Student: An arginine in a loop of the target, an Rrf2 family protein, lies against two tyrosines of our antibody Fv.

The target is: MALNVTTDYAIRILLFLSANAPLGVSVTGKIIAEDMRIPYNYFLKIVPHLKRAGFIESFQGKNGGFALVRQPEDITLYDVIAAMDDDLVVSECLHNPAACGRNASSHCAVHNVFSDIQTNLDKHLKSVTLDQLQHNQQLIDDLKPVDG

The starting Fv is: VH: DVQLQESGPSLVKPSQTLSLTCSVTGDSIKYMYLSWIRKFPGNRLEYMGYVGLRGETLYNPSLKSRISITRDTSKNQYYLDLNSVTTEDTATYYCANYNLSYWGQGTLVTVSA VL: DIVLTQSPATLSVTPGNSVSLSCRASQSVGISLHWYQQKSHESPRLLIKFASHLESGIPSRFSGSGSGTDFTLSINSVETEDFGMYFCQQRYREIATFGGGTKLEIK

The predicted pose of the binder on its target:
Amino acid sequence: MALNVTTDYAIRILLFLSANAPLGVSVTGKIIAEDMRIPYNYFLKIVPHLKRAGFIESFQGKNGGFALVRQPEDITLYDVIAAMDDDLVVSECLHNPAACGRNASSHCAVHNVFSDIQTNLDKHLKSVTLDQLQHNQQLIDDLKPVDG
Amino acid sequence: DVQLQESGPSLVKPSQTLSLTCSVTGDSIKYMYLSWIRKFPGNRLEYMGYVGLRGETLYNPSLKSRISITRDTSKNQYYLDLNSVTTEDTATYYCANYNLSYWGQGTLVTVSA
Amino acid sequence: DIVLTQSPATLSVTPGNSVSLSCRASQSVGISLHWYQQKSHESPRLLIKFASHLESGIPSRFSGSGSGTDFTLSINSVETEDFGMYFCQQRYREIATFGGGTKLEIK
């Protein structure tokens, strides 16, 4: 159970914009990709998903680039995973009954336990906002040694 | 290109539920936040709420528990239900994307006895 | 809720002249202030996003300025097709809110 690399990059893009620019103020794609160490060809593939979901907007012209268009407290990890058409599933049989070895996912006690675990995982992902991630990152940065 | 089209009754009686459908073409709604907006006879616009990528919703507090926005990704449609309507709910209803850059044509719903 | 106050409520103008429409927010919305035009029997049309960015396909006679609480939509040399309602809208904080509108009409 792991996120796709493109979902990880999407989270980095949004965190960069959230931390480094006011809402609606653009940053060039090259700056975002360089600072967050995202291969530029992946950056270009990810941006359409984030625009379509309404998390970022593109701006043309000499001051062009990409800007965050929702407040960080309004974007959850669950939302970003969904926008990237990704999934975080604790067991394959939760989405594919044929992957359940018993071929009876609705009657399997193990399936029911994993379903409960999945529900709690999804609930937690819905509770983690981009704002919380920024705050937690700032706390980590503040705890770093004075001389770094 | 993305297109949105509202459908539903044009006349609803007081105390009933107003139910509208927005049909979306040109993209899958499972990747979009989708909104309902209404315009009252006096040209006042009100943002009603949205439904998100996994069915989560946010509603205008002025509508409280009267509003429900749902979706069906298999039909590429999303829905507005507004309960216990009064004549004050007479308005033109629009569906739109989150950024309000794509709008449906709008449908006038009159609430009268 | 963030209240947007538009003024004037009605603006009469002779085609060819220029006008400015005001939108004032009850608290700062940064630059997350957007302008829409609505003509009779049409859906709203996005003109300006994020205070000053002209939407694709909108004539360059439209421009926007401002940040924080005070915003202006300007129309240079008004054309007959420009008459109608103009709304500002914020998406800085949920729930998004609209201004009361300015009616632009022929003098």
């Amino acid at each position: 159970m792991a996120l796709n690399v493109t979902t990880d990059y999407a989270i980095r893009i949004l965190l960069f914009l959230s931390a480094n620019a006011p809402l609606g103020v653009s940053v060039t794609g090259k700056i975002i990709a360089e600072d967050m160490r995202i291969p530029y060809n992946y950056f270009l593939k990810i941006v359409p998903h984030l625009k379509r979901a309404g998390f970022i907007e593109s701006f043309q012209g000499k001051n062009g680039g990409f800007a965050l268009v929702r407040q960080p407290e309004d974007i959850t990890l669950y939302d970003v995973i969904a926008a990237m058409d990704d999934d975080l599933v604790v067991s394959e049989c939760l989405h594919n009954p044929a992957a359940c070895g018993r071929n009876a996912s609705s009657h399997c006690a193990v399936h029911n336990v994993f379903s409960d675990i999945q529900t709690n995982l999804d609930k937690h992902l819905k509770s983690v906002t981009l704002d919380q991630l920024q705050h937690n990152q700032q706390l980590i940065d503040d705890l770093k040694p004075v001389d770094g | 290109d993305v297109q949105l089209q509202e459908s539903g009754p044009s006349l609803v009686k007081p105390s009933q539920t107003l139910s509208l459908t927005c049909s979306v073409t040109g993209d899958s709604i499972k990747y979009m936040y989708l909104s309902w907006i209404r315009k009252f006879p006096g040209n006042r616009l009100e943002y009603m709420g949205y439904v998100g990528l996994r069915g989560e919703t946010l509603y205008n507090p002025s509508l409280k528990s009267r509003i429900s926005i749902t979706r069906d990704t298999s039909k590429n449609q999303y829905y507005l239900d507004l309960n216990s309507v009064t004549t004050e709910d007479t308005a033109t209803y629009y569906c739109a994307n989150y950024n309000l850059s794509y709008w449906g044509q709008g449908t006038l719903v009159t609430v009268s006895a | 809720d963030i209240v947007l106050t538009q003024s004037p409520a009605t603006l009469s103008v002779t085609p060819g002249n220029s006008v400015s429409l005001s939108c004032r927010a009850s608290q700062s919305v940064g630059i997350s202030l957007h302008w829409y035009q609505q003509k009779s029997h049409e859906s709203p049309r996005l003109l300006i996003k994020f205070a000053s960015h002209l939407e694709s396909g909108i004539p360059s006679r439209f421009s926007g300025s401002g940040s924080g609480t005070d915003f202006t939509l300007s129309i240079n040399s008004v054309e007959t097709e420009d008459f109608g309602m103009y709304f500002c809208q914020q998406r800085y904080r949920e729930i998004a809110t609209f201004g009361g509108g300015t009616k632009l009409e022929i003098k």

Tutor: That is target R70, against heavy Y33 and Y98, numbering each chain sequentially. All structures and binding effects here are computed, not measured. Each mutant is compared with the baseline, the best design so far.

Student: Are heavy L53H and light F50M likely to make the binder stickier?

Tutor: No, it is predicted to be far less sticky. In the baseline, heavy L53 rests on the target's helical A82 and A83, and light F50 on target G24, F59 and V69. The mutant cannot be placed reliably, so damage to these nonpolar patches is only an inference.

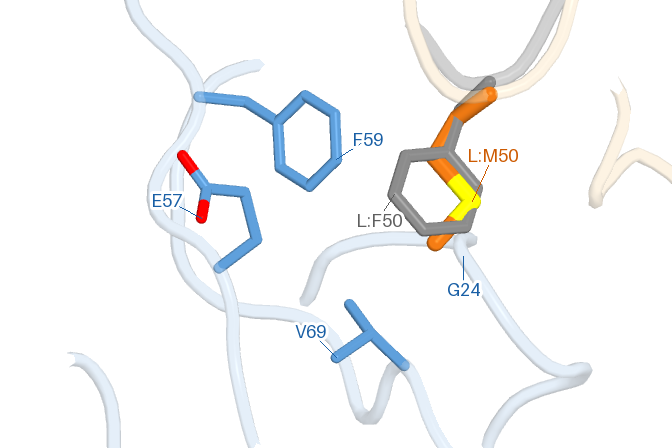
Light F50M overlaid on the baseline pose, with the old side chain gray, the new orange, and target G24, E57, F59 and V69 blue. In every panel, a dashed line is a polar contact in that particular model; a bond that most other predictions lack is treated as absent in the text.

Student: Can I order light G30E with E94Q without losing binding?

Tutor: Yes, predicted binding holds about steady. Light Q94 removes a negative charge beside target D74 but hardly reaches it, and light E30 only grazes target P22 and L23. The baseline stays.

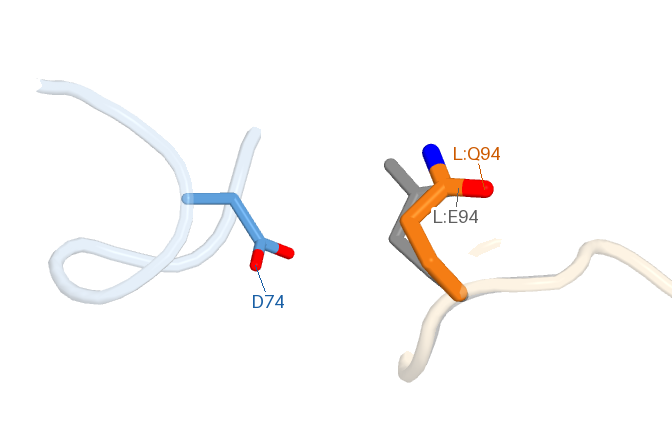
Light E94Q beside target D74.

Student: Would heavy Y98Q with light F50N and Y92S tighten or loosen the grip?

Tutor: Loosen it greatly, by prediction. Three rings go: heavy Y98 from target R70, light F50 from the patch around target F59, and light Y92 from target L23. Smaller polar groups probably cannot cover those surfaces, though no dependable structure emerges.

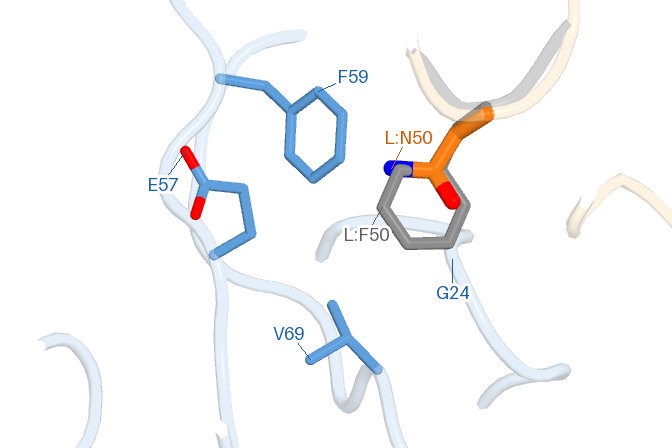
Light F50N overlaid on the baseline pose, with target G24, F59 and V69.

Student: If I drop the light G30E, S32A and E94Q mutant, do I miss a better binder?

Tutor: Yes, keep it; predicted binding improves, and it becomes the baseline. Light Q94 now lies against target D74, while light R93 moves its salt bridge from target E73 to D74 and meets Q71. Light G30E and E94Q are about neutral as a pair, which points to light S32A, at least in their company. Its contacts don't say why: serine and alanine both just brush target L23.

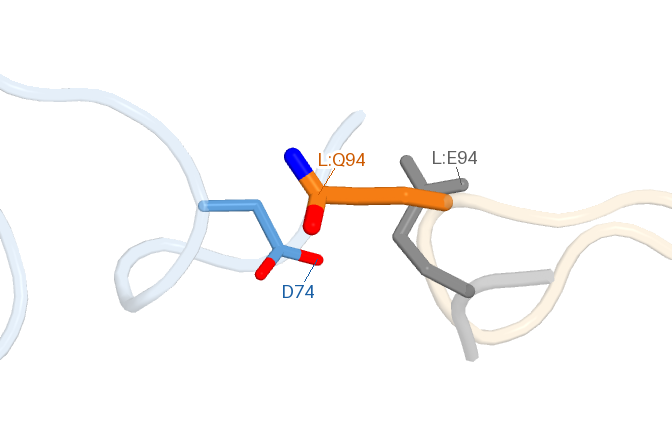
Light E94Q with target D74.

Student: Would heavy Y31F with N99Q be a stronger or weaker candidate?

Tutor: Stronger, as modelled, so both join the baseline. Heavy F31 loses the hydrogen bond to target D85 but keeps its ring against R52 and D85. In CDR-H3, heavy N99 only skims the surface, whereas the longer glutamine hydrogen-bonds to the backbone of target K51. That reach may help, but neither substitution is tested alone.

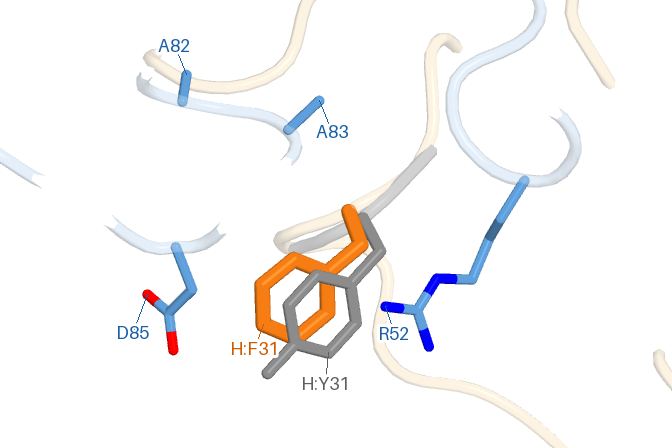
Heavy Y31F with target R52 and D85.

Student: Heavy Y33F with light F50L: good idea or bad?

Tutor: Bad idea; computed binding drops. Without its hydroxyl, heavy F33 loses the hydrogen bond to target D79, and it leaves A53 while staying on F55 and R70. Light L50 no longer reaches target V69. Either loss could matter.

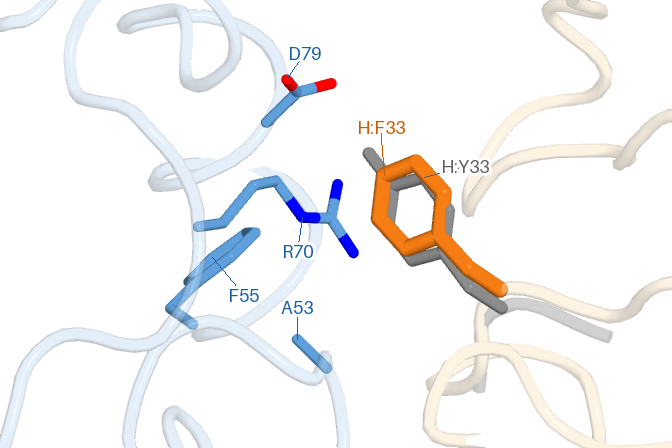
Heavy Y33F with target A53, F55, R70 and D79.

Student: Is heavy Y33K with light I31L and F50L likely to be stickier?

Tutor: No, it is expected to be less sticky. Heavy K33 bonds to the backbone of target A53, but gives up F55 and D79 and brings positive charge near R70, a plausible penalty. Light L31 keeps target G24, while light L50 trades G24 for E57.

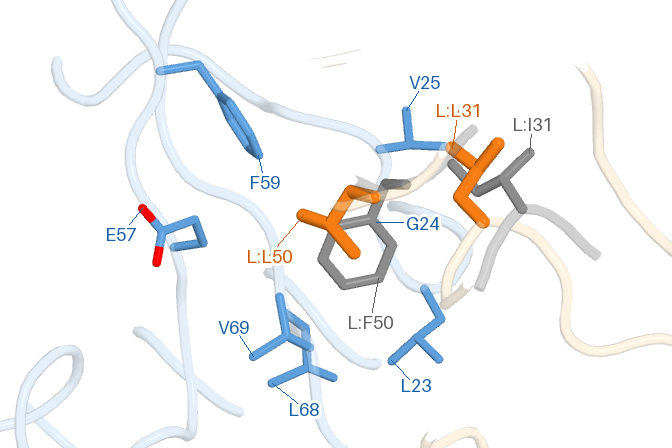
Light F50L and I31L with target G24, E57, F59 and V69.

Student: Can I safely order heavy L53I with light H53W and Y92T?

Tutor: No, predicted binding falls, although heavy I53 adds contact with target D79 and light W53 with target G64. Light T92 keeps its backbone bond to target Q71. The cost may lie nearby: heavy R54 loses its bond to the backbone of target D86, and light R93 leaves target Q71.

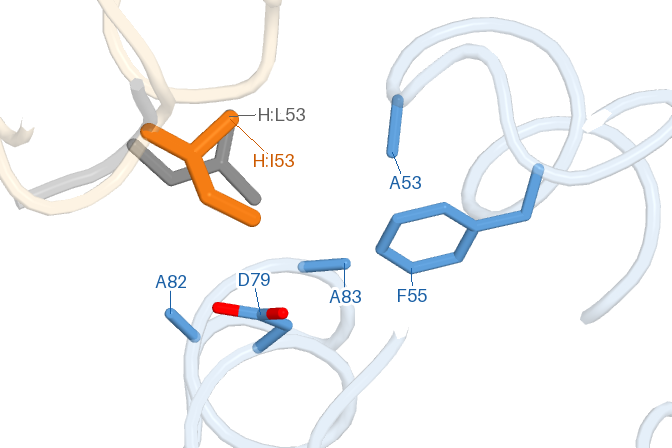
Heavy L53I with target D79, A82 and A83.

Student: Would heavy D27P with light Q94N tighten or loosen the grip?

Tutor: Loosen it, the model predicts. Heavy D27 forms a salt bridge with the target's helical R52, which uncharged proline cannot replace. The shorter light N94 scarcely reaches target D74. Both changes plausibly contribute.

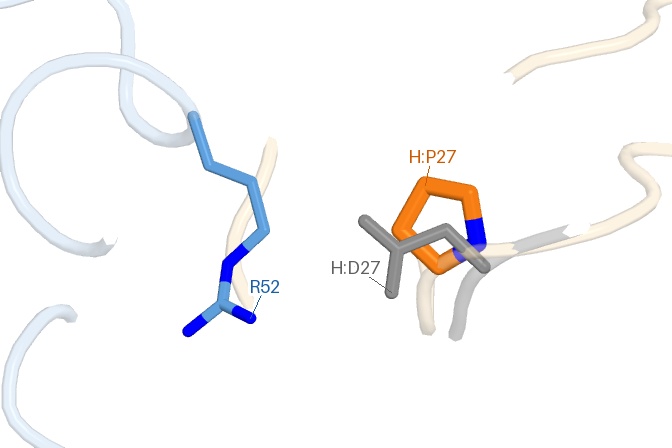
Heavy D27P beside target R52.

Student: I'm tempted to drop heavy F31Y and R54K with light Y92S. Would I miss a better binder?

Tutor: No, drop it; computed binding declines. Heavy Y31 keeps the same packing, and light S92 the backbone bond to target Q71. Heavy K54 still lies on target Y78 and A82 but lacks arginine's bond to the D86 backbone, making it a suspect, though not an isolated one.

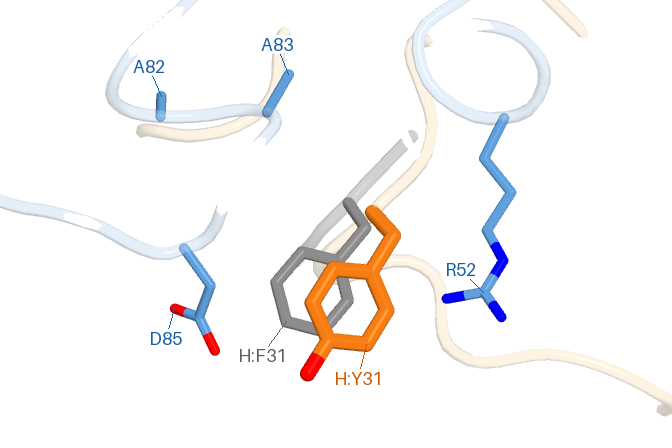
Heavy F31Y with target R52 and D85.

Student: Is heavy Q99L with light R93S a stronger or weaker candidate?

Tutor: Neither; it is predicted to be about equivalent, so the baseline stays. Heavy L99 exchanges the bond to target K51 for nonpolar contact with V69, and light S93 lets go of target Q71, E73 and D74. Perhaps the new packing offsets the losses, or those polar contacts are worth little.

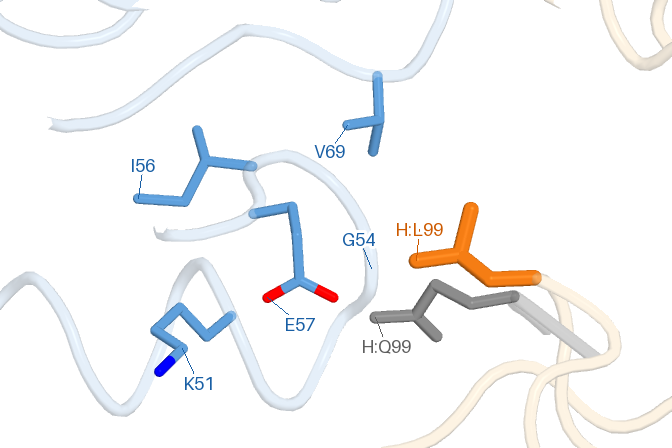
Heavy Q99L with target K51 and V69.

Student: Light R91Y with R93Y: good or bad for binding?

Tutor: Bad; modelled affinity falls. Light Y91 merely brushes target V69 instead of L23, light Y93 loses the salt bridge, and light Q94 slips off target D74. The previous mutant tolerates losing that bridge, so poor accommodation of the bulky rings may be involved.

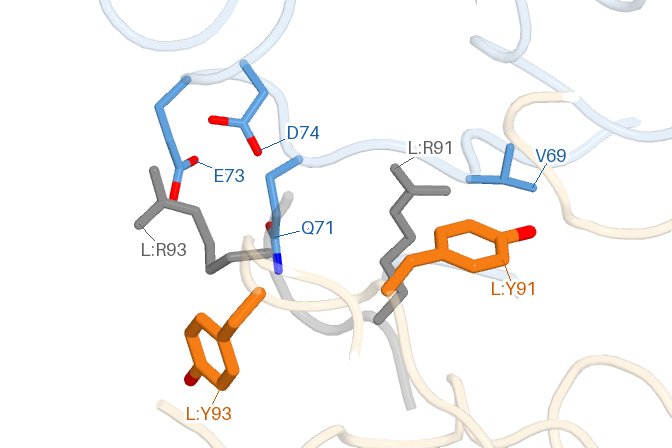
Light R91Y and R93Y with target V69, Q71, E73 and D74.

Student: Are heavy Y98D and Q99H likely to make it stickier?

Tutor: No, less sticky by prediction. Heavy D98 replaces ring packing on target R70 with a salt bridge, and heavy H99 bonds to the backbone of target G54 instead of K51. Light R91 also ends up near target R70, positive against positive. The new bridge may not repay that repulsion and the missing ring.

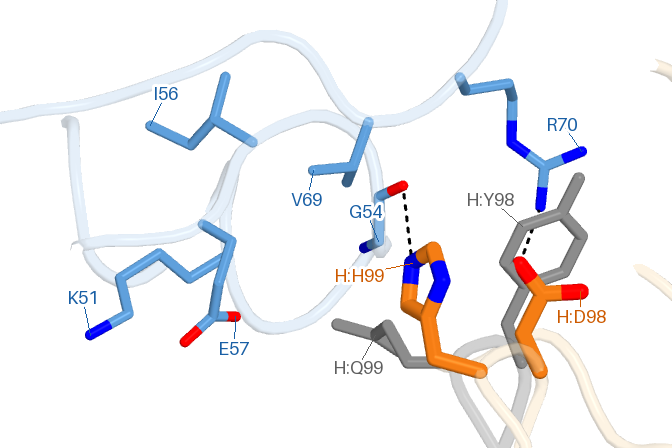
Heavy Y98D and Q99H with target K51, G54, V69 and R70.

Student: Can I order heavy D27E, K30R and F31S without worry?

Tutor: No, binding is expected to drop. Heavy E27 preserves the salt bridge to target R52, but heavy R30 loses lysine's bridge to target D85. Heavy S31 hydrogen-bonds to target R52, yet is probably too small to replace a ring spanning R52 and D85.

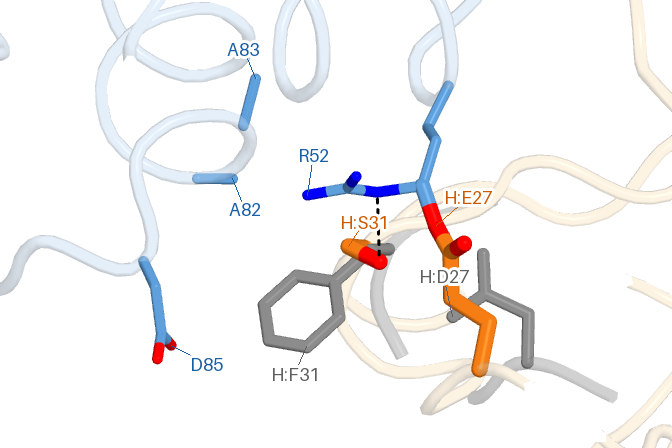
Heavy F31S and D27E with target R52 and D85.

Student: Would heavy Y33R and R54V with light H53Y tighten or loosen the grip?

Tutor: Loosen it sharply, as computed, leaving no trustworthy pose. Judging from the baseline, heavy R33 would bring positive charge toward target R70, and valine cannot make heavy R54's side-chain hydrogen bonds. How light Y53 would suit target F59, where histidine rests, is unclear.

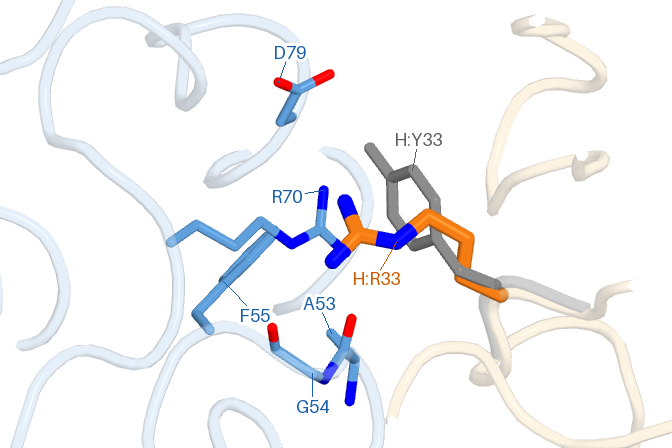
Heavy Y33R overlaid on the baseline pose, with target F55, R70 and D79.

Student: Would dropping heavy F31R with light R91Y and Q94K mean missing a better binder?

Tutor: No, drop it; predicted binding declines steeply. Heavy R31 replaces a ring with a positive charge that might repel target R52. Light K94 could in principle pair with target D74, but without a credible pose the contacts cannot settle the cause.

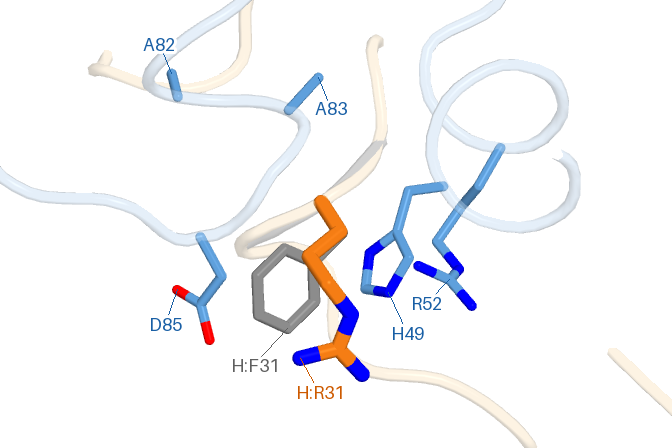
Heavy F31R with target H49, R52 and D85.

Student: Which design comes out best?

Tutor: The one carrying heavy Y31F and N99Q with light G30E, S32A and E94Q. It is predicted to bind far better than the start, with moderate confidence in its interface.

Its sequence is: VH: DVQLQESGPSLVKPSQTLSLTCSVTGDSIKFMYLSWIRKFPGNRLEYMGYVGLRGETLYNPSLKSRISITRDTSKNQYYLDLNSVTTEDTATYYCANYQLSYWGQGTLVTVSA VL: DIVLTQSPATLSVTPGNSVSLSCRASQSVEIALHWYQQKSHESPRLLIKFASHLESGIPSRFSGSGSGTDFTLSINSVETEDFGMYFCQQRYRQIATFGGGTKLEIK

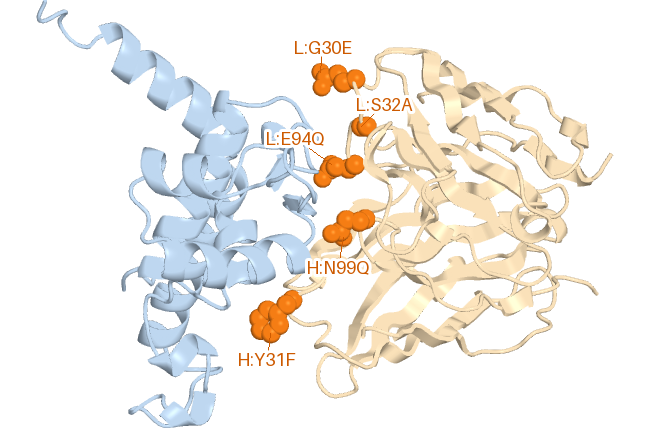
The final complex, with the target pale blue, the binder pale orange and side chains that differ from the start as orange spheres.

Student: So what does this target want?

Tutor: The predictions favor rings at the core, though mostly on evidence from combined substitutions: heavy Y33 and Y98 on target R70, heavy F31 across target R52 and D85, and light F50 on target G24, F59 and V69. Around them, they favor an acid at heavy 27 for target R52, heavy K30 for target D85, nonpolar heavy L53 on the target's helical alanines, and heavy R54 reaching the backbone of target D86.

They also favor small light A32 alongside light E30 and neutral Q94. Heavy Q99 and light R93 look more negotiable, at least when changed together. The predictions argue against shrinking the core rings, placing positive charge beside target R52 or R70, and assuming that an added contact improves predicted binding.